# Fitting a nanobody to Endonuclease V

A leucine near the end of a helix marked this site on Endonuclease V, because all three binding loops (CDRs) of the starting nanobody met there. All structures and effects on binding were computed with a model rather than measured.

Target sequence: EASQMSASPSEELLKQWESEQDRLRQRLLEEDTEAWQRDRNFSGLERVAGVDLSYIKGDHVNACAQLVVLSYPQLEVVYEDSQMVALTAPYLAGFLAFRESSALLERLQRLEHNQPHLLPQVVFVDGNGLLHHREFGLACHLGVLSGLPCVGVAKNLLQVQGVHKGEEHRAQVAALKKAGDSFPLTAASGRVLGKALRSSDNSSKPVYVSVGHKISVDTAVRLTHSCCRYRVPEPIRQ

Starting nanobody: QVQLVESGGGLVQPGRSLRLSCAASGYSYGLGYSAWYRQAPGKQRELVASINLRGDTDYADSVKGRFTISRDNGKNTVYLQMNSLKPEDTAVYYCNVGPLNYWGQGTQVTVSS

Modelled complex:
Amino acid sequence: EASQMSASPSEELLKQWESEQDRLRQRLLEEDTEAWQRDRNFSGLERVAGVDLSYIKGDHVNACAQLVVLSYPQLEVVYEDSQMVALTAPYLAGFLAFRESSALLERLQRLEHNQPHLLPQVVFVDGNGLLHHREFGLACHLGVLSGLPCVGVAKNLLQVQGVHKGEEHRAQVAALKKAGDSFPLTAASGRVLGKALRSSDNSSKPVYVSVGHKISVDTAVRLTHSCCRYRVPEPIRQ
Amino acid sequence: QVQLVESGGGLVQPGRSLRLSCAASGYSYGLGYSAWYRQAPGKQRELVASINLRGDTDYADSVKGRFTISRDNGKNTVYLQMNSLKPEDTAVYYCNVGPLNYWGQGTQVTVSS
Repeated sequence: EASQMSASPSEELLKQWESEQDRLRQRLLEEDTEAWQRDRNFSGLERVAGVDLSYIKGDHVNACAQLVVLSYPQLEVVYEDSQMVALTAPYLAGFLAFRESSALLERLQRLEHNQPHLLPQVVFVDGNGLLHHREFGLACHLGVLSGLPCVGVAKNLLQVQGVHKGEEHRAQVAALKKAGDSFPLTAASGRVLGKALRSSDNSSKPVYVSVGHKISVDTAVRLTHSCCRYRVPEPIRQ
Repeated sequence: QVQLVESGGGLVQPGRSLRLSCAASGYSYGLGYSAWYRQAPGKQRELVASINLRGDTDYADSVKGRFTISRDNGKNTVYLQMNSLKPEDTAVYYCNVGPLNYWGQGTQVTVSS
């Protein structure tokens, strides 16, 4: 029995994904681009969304792609779309966004086509933005491909160069005293990739907020906090 | 299943214009992210232009100011208007719809005296 992994197609795909990731990175905006983002109370923000991709345990192909849109500031569900999808792109560590983004973008395409008045003004992505081994996670990918402001919110710290779980990190978490407190997650290069946010007075475990697209890190943290009734922001919790 | 058909290529003289079309079938929700790539003989495929869900556009430096990407979601069609064509624009042009998932067969553009 002979089974060969094709090194040539994988190498070509990796080169293509690296090149495309670099091109998309050039379009990334890490600054506030919308008027509501600059308002102290986010006046003008009426709809926020959350997206998630959940794999069937032990299955590399089949996943549930979900989109939820909530009213803001009420945080009440006004739209849901979920669908089982088959992810056909190969699994390559560091490039999961190429597998996942098409399914999530399709949910947004369906919404825009069928009920355009419900298109969200910002998307929370269950996962990371800049806090990523290549500083271009799923939230960044989806943001550039959709043109929508995107925020990555991760429930656990992804360890990257210069950002590690250890004594210093634990001390910084312990120094977070009340809901709204945060500290920066700074790469070895000196770049702030995101912030750890204590989102609830009832939980000492932070969430990890990073820029996706068309939002500054400080606005992303402030917005994330405003969407939290519990530890996890409502667009992702729902 | 999604099928993409490019059209509008051909042989033109330098300085002239062409309009490429990419018609998508089997895709019910309009075109979210769409792009045009090109590949000249002996060269790597390169991005020419892209347009995202919200309509933000991006262009290769070599075509900025000369080429315009647009789309008509009612017709499930993306366009590339190519003005002031140069011999260097000679290539097979490919339509890409969705994030790198669906490709057309290509249409040849030849710019020559």

Residues are numbered sequentially along each chain, not by an antibody scheme. Every replacement was made in the nanobody, and each variant was compared with the parent sequence, the best design up to that point.

## Contacts across the three loops

The first variant combined Y27S, G32Y and D58S. Y27 had hydrogen-bonded to target Q109, G32 had grazed it, and D58 had formed a salt bridge with target R27. Predicted affinity fell sharply. Y32 lay against target L105, E106 and Q109, but the nanobody shifted and neither serine held a contact. The added packing apparently could not offset these disruptions.

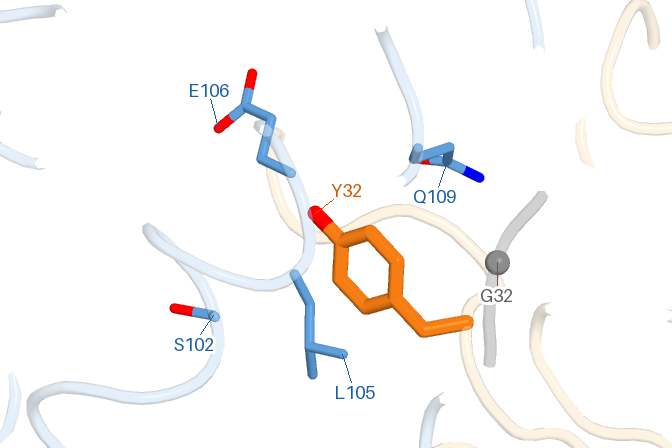
G32Y near target L105, E106 and Q109, with the old side chain in gray, the new one in orange and target residues in blue. The close-ups each come from a single predicted structure, whose polar contacts are dashed; some don't hold up in repeat predictions, and the text doesn't count them.

G32R, N52S and D56Q changed the same glycine, an asparagine hydrogen-bonded to the backbone of target V144, and an aspartate paired with target K214. The set was predicted to impair binding severely. No reliable pose emerged, so contacts could not explain the loss.

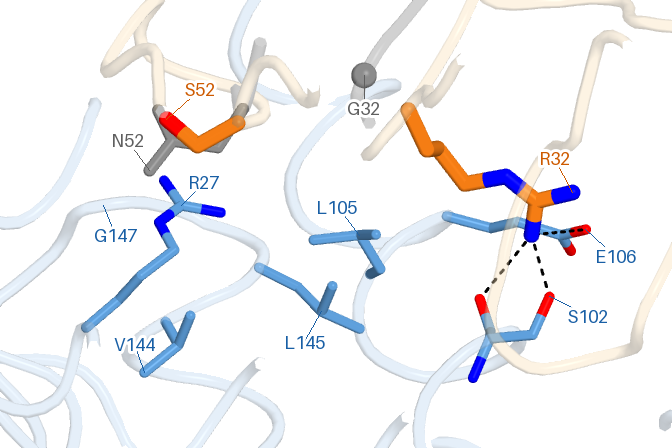
N52S and G32R with target L105, E106, V144 and L145.

In L31F, S34K and L100E, only L100 had steady partners, target E20 and F98. Predicted affinity fell. F31 skimmed target Q109, K34 found no partner, and E100 rested on target S102. A carboxylate probably suited the acidic and aromatic neighbors less well than leucine.

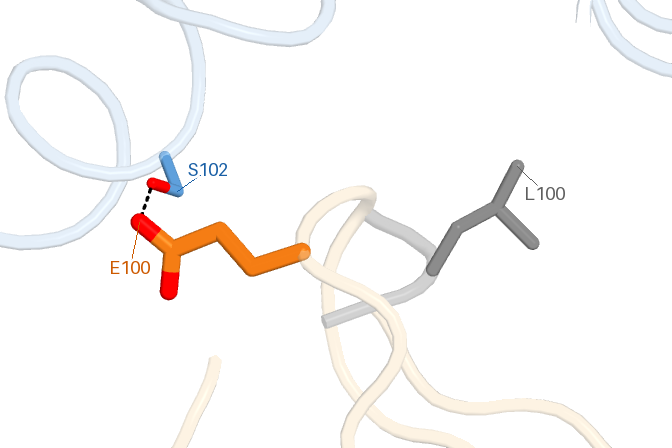
L100E beside target S102, with the old binder overlaid on the new pose.

S28V, N52D and P99S came next. S28 had brushed target H113, N52 had bonded to the target V144 backbone, and P99 had touched target S102 and L145. Modelled binding weakened. V28 remained peripheral, D52 lost the hydrogen bond, and S99 lost target L145. Either loss could have contributed.

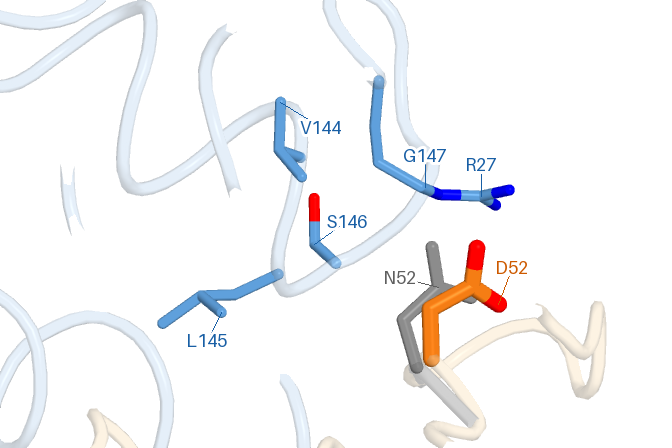
N52D among target V144, L145, S146 and G147.

## CDR1 and CDR2 along the target helices

G30S replaced a glycine in slight contact with target Q109. It was predicted to improve binding and entered the parent sequence. A backbone hydrogen bond now linked S30 with target Q109, and binder S50 bonded to target R23. Serine, being less flexible than glycine, may have steadied a useful loop shape.

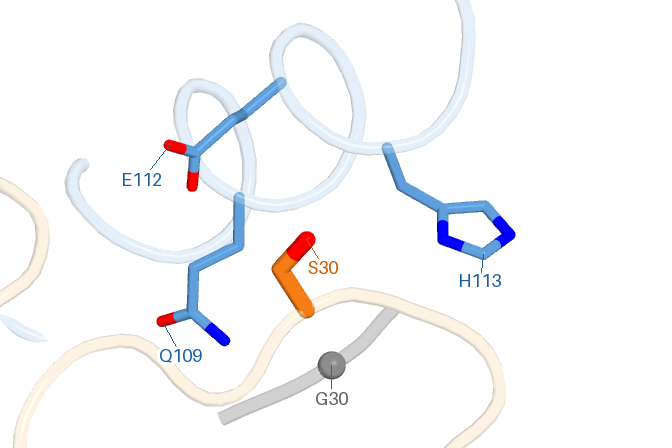
G30S near target Q109, E112 and H113.

Y29H, N52T and N101H altered three hydrogen-bonding residues, whose respective target partners were E106, the V144 backbone, and R99 with S102. Predicted affinity was about the same, and the parent sequence stayed. H29 bonded to target Q109, T52 lay along target L145 to G147, and H101 made little contact. A new salt bridge from binder R54 to target E34 may have helped balance the lost bonds.

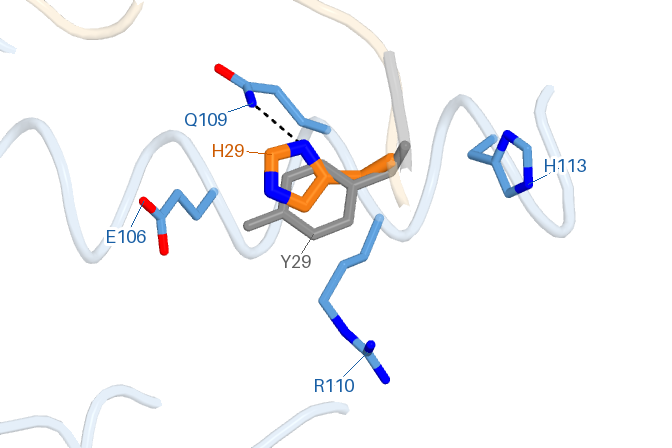
Y29H with target E106, Q109, R110 and H113.

S30D, L53H and R54I changed the serine linked to target Q109 and the tip of CDR2. L53 had nestled against target residues including L105 and L108, and R54 against L119 and L148, both adding backbone hydrogen bonds. Predicted affinity dropped steeply, and the nanobody could not be placed with confidence. Disturbing that close-fitting tip was one plausible cause.

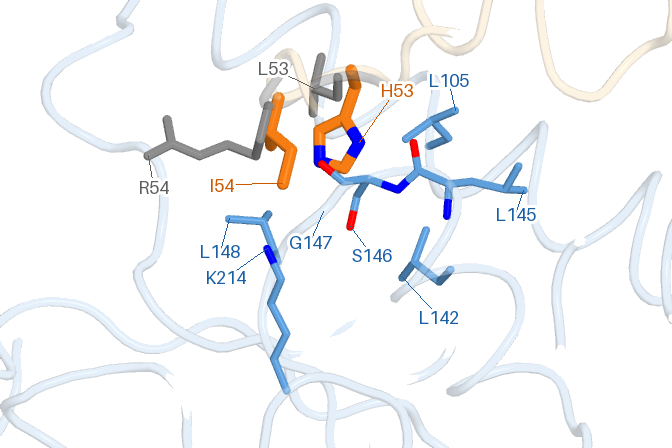
L53H and R54I overlaid on the earlier pose, near target L105, L145, S146 and L148.

L31N alone replaced a leucine that only grazed target Q109. It was predicted to impair binding greatly. N31 hydrogen-bonded to target E112, but binder S30 lost its bond to target Q109, and binder L53 lost its hold on target L105 and L145. In this background, the new bond seemed to come at its neighbors' expense.

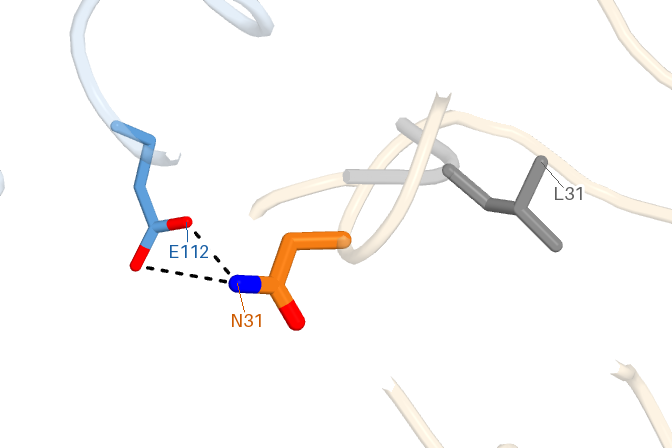
L31N beside target E112, with the old binder overlaid on the new pose.

Y27F and Y29F removed the hydroxyls of tyrosines bonded to target Q109 and E106, while P99T replaced a proline resting on target F98 and L145. Computed affinity declined. Both hydrogen bonds disappeared, and T99 kept only target L145, so the cost could have arisen in either loop.

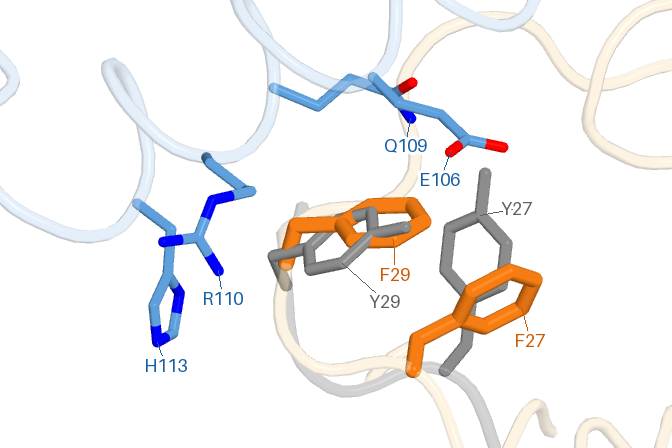
Y29F and Y27F near target E106, Q109, R110 and H113.

D56E lengthened the acid paired with target K214. Predicted binding hardly changed, and the replacement was not kept. The salt bridge survived, suggesting that charge mattered more here than length.

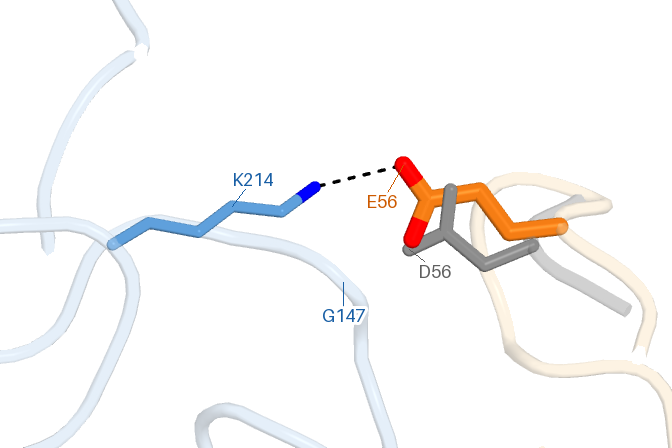
D56E with target G147 and K214.

Y27E, S30E and L53P replaced three residues that touched target Q109, with L53 also bonded to the target L145 backbone. A large fall in predicted affinity followed, with no dependable pose. Proline lacks a backbone NH and may have distorted CDR2, although the added acids could also have been responsible.

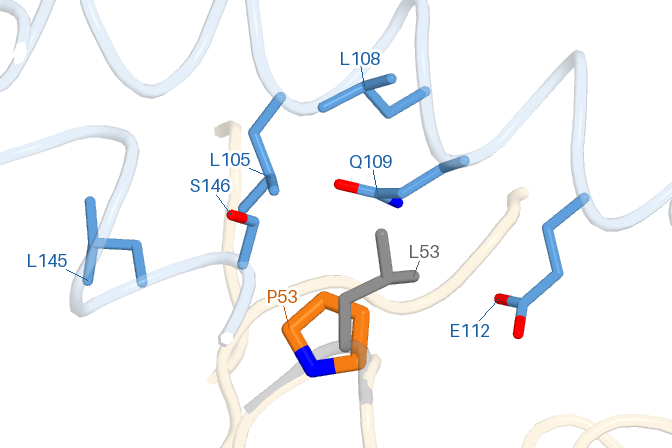
L53P overlaid on the earlier pose, among target L105, L108, L145 and S146.

## CDR3 and the hydrophobic patch

D58E, G98L and P99F were introduced together. D58 had paired with target R23 and R27, G98 had no steady partner, and P99 had touched target F98 and L145. Predicted affinity rose, and all three joined the parent sequence. Binder L98 reached target L105, E106 and Q109, F99 added target L24, and E58 kept a salt bridge with target R23. Binder S30 also engaged target H113. Fuller coverage of the nonpolar surface was a likely reason, though no replacement was tested alone.

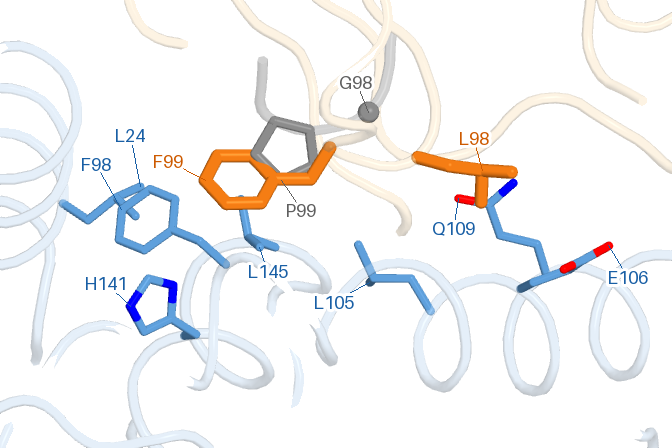
P99F and G98L with target L24, F98, L105 and L145.

G32A, D56Y and F99Y altered the glycine near target Q109, the acid paired with target K214, and the ring touching target L24, F98 and L145. The variant was predicted to bind far more weakly. A32 touched target Q109, but the salt bridge vanished, Y99 lost target L24, and binder S30 left target H113. The missing charge, a hydroxyl in a nonpolar patch or an altered CDR1 could each have mattered.

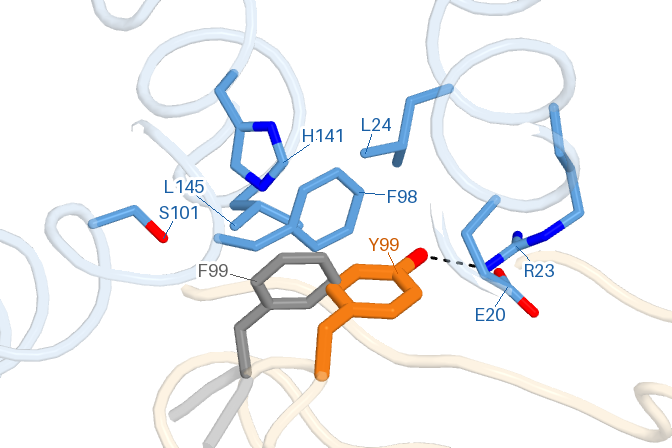
F99Y among target L24, F98, H141 and L145.

## The CDR2 tip and the polar rim

Y29S, L53K and R54L followed. Y29 had stretched along the target helix from E106 to H113, L53 had touched target L108 and its neighbors, and R54 had bonded to the target S146 backbone. Predicted affinity fell heavily. With no trustworthy pose, the cause remained uncertain, though lysine would be costly to bury against a leucine.

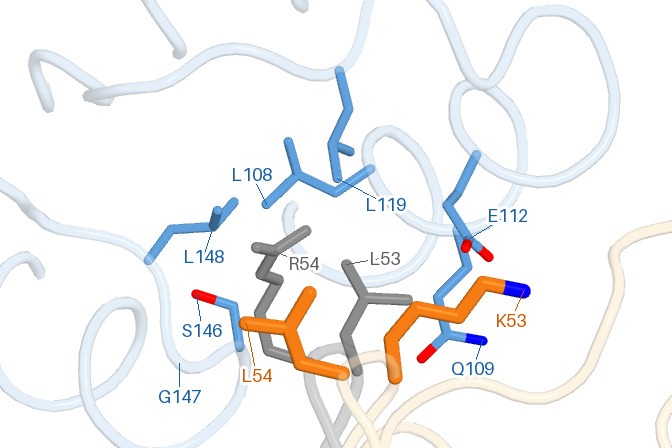
L53K and R54L overlaid on the earlier pose, near target L108, L119, S146 and L148.

S28Q, Y29F and L31N all lay in CDR1. S28 and L31 had lightly touched target H113 and Q109 respectively, while Y29 had bonded to target E106. Together they were predicted to improve binding and were carried forward. Q28 leaned on target H113 and made a backbone hydrogen bond with target Q109, N31 bonded to target E112, and F29 largely withdrew. Both L31N and Y29F had appeared in poorer variants, so their value probably depended on context, perhaps on Q28 or the remodelled CDR3.

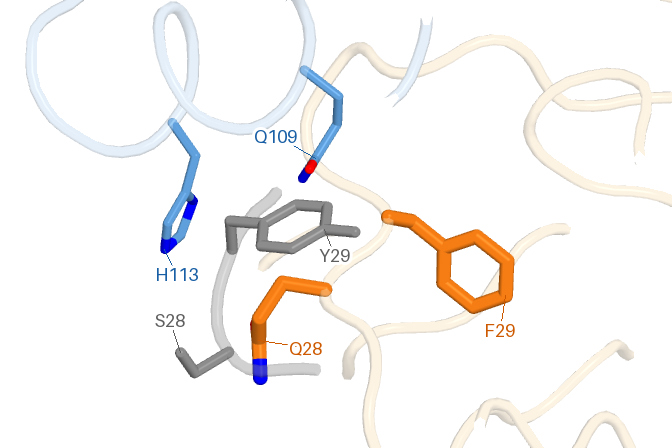
Y29F and S28Q near target Q109 and H113, with the old binder overlaid on the new pose.

E58W replaced the glutamate that now bridged target R23 and R27. This single change was predicted to impair binding severely, leaving no reliable pose. A bulky, neutral ring presumably could not stand in for an acid between two arginines.

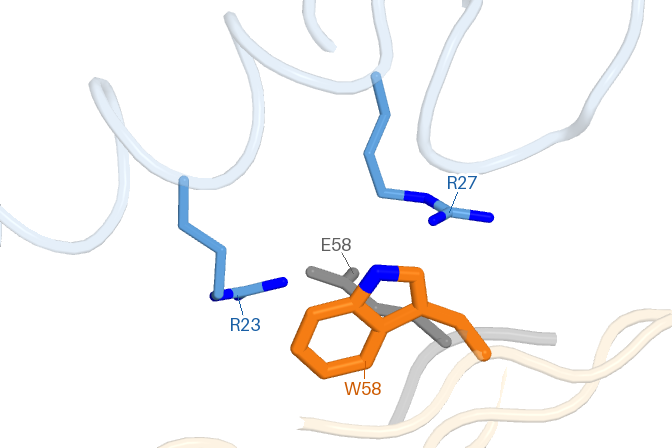
E58W overlaid on the earlier pose, beside target R23 and R27.

## The interface as a whole

The best design carried S28Q, Y29F, G30S, L31N, D58E, G98L and P99F. Its interface was modelled confidently, and its predicted binding was far better than that of the starting nanobody.

Final sequence: QVQLVESGGGLVQPGRSLRLSCAASGYQFSNGYSAWYRQAPGKQRELVASINLRGDTEYADSVKGRFTISRDNGKNTVYLQMNSLKPEDTAVYYCNVLFLNYWGQGTQVTVSS

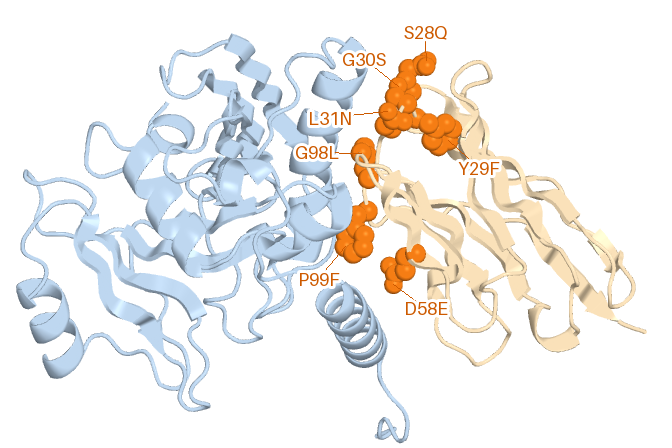
The final complex, with the target in pale blue, the binder in pale orange and side chains that differ from the start as orange spheres.

The predictions favored a nonpolar center, with binder L53 against target L108 and L119, binder L98 on target L105, and binder F99 on target L24, F98 and L145. Around it, they favored acids at binder position 58, facing target R23 and R27, and position 56, facing target K214. Binder N52 and R54 held the target backbone at V144 and S146, while the neutral polar trio Q28, S30 and N31 met target Q109, E112 and H113.

The predictions argued against removing either acid, replacing L53 or R54, enlarging G32, or putting a hydroxyl-bearing side chain at position 99, although most of that evidence came from combined replacements. They favored N31 only alongside the other retained changes, so it is best treated as part of a set.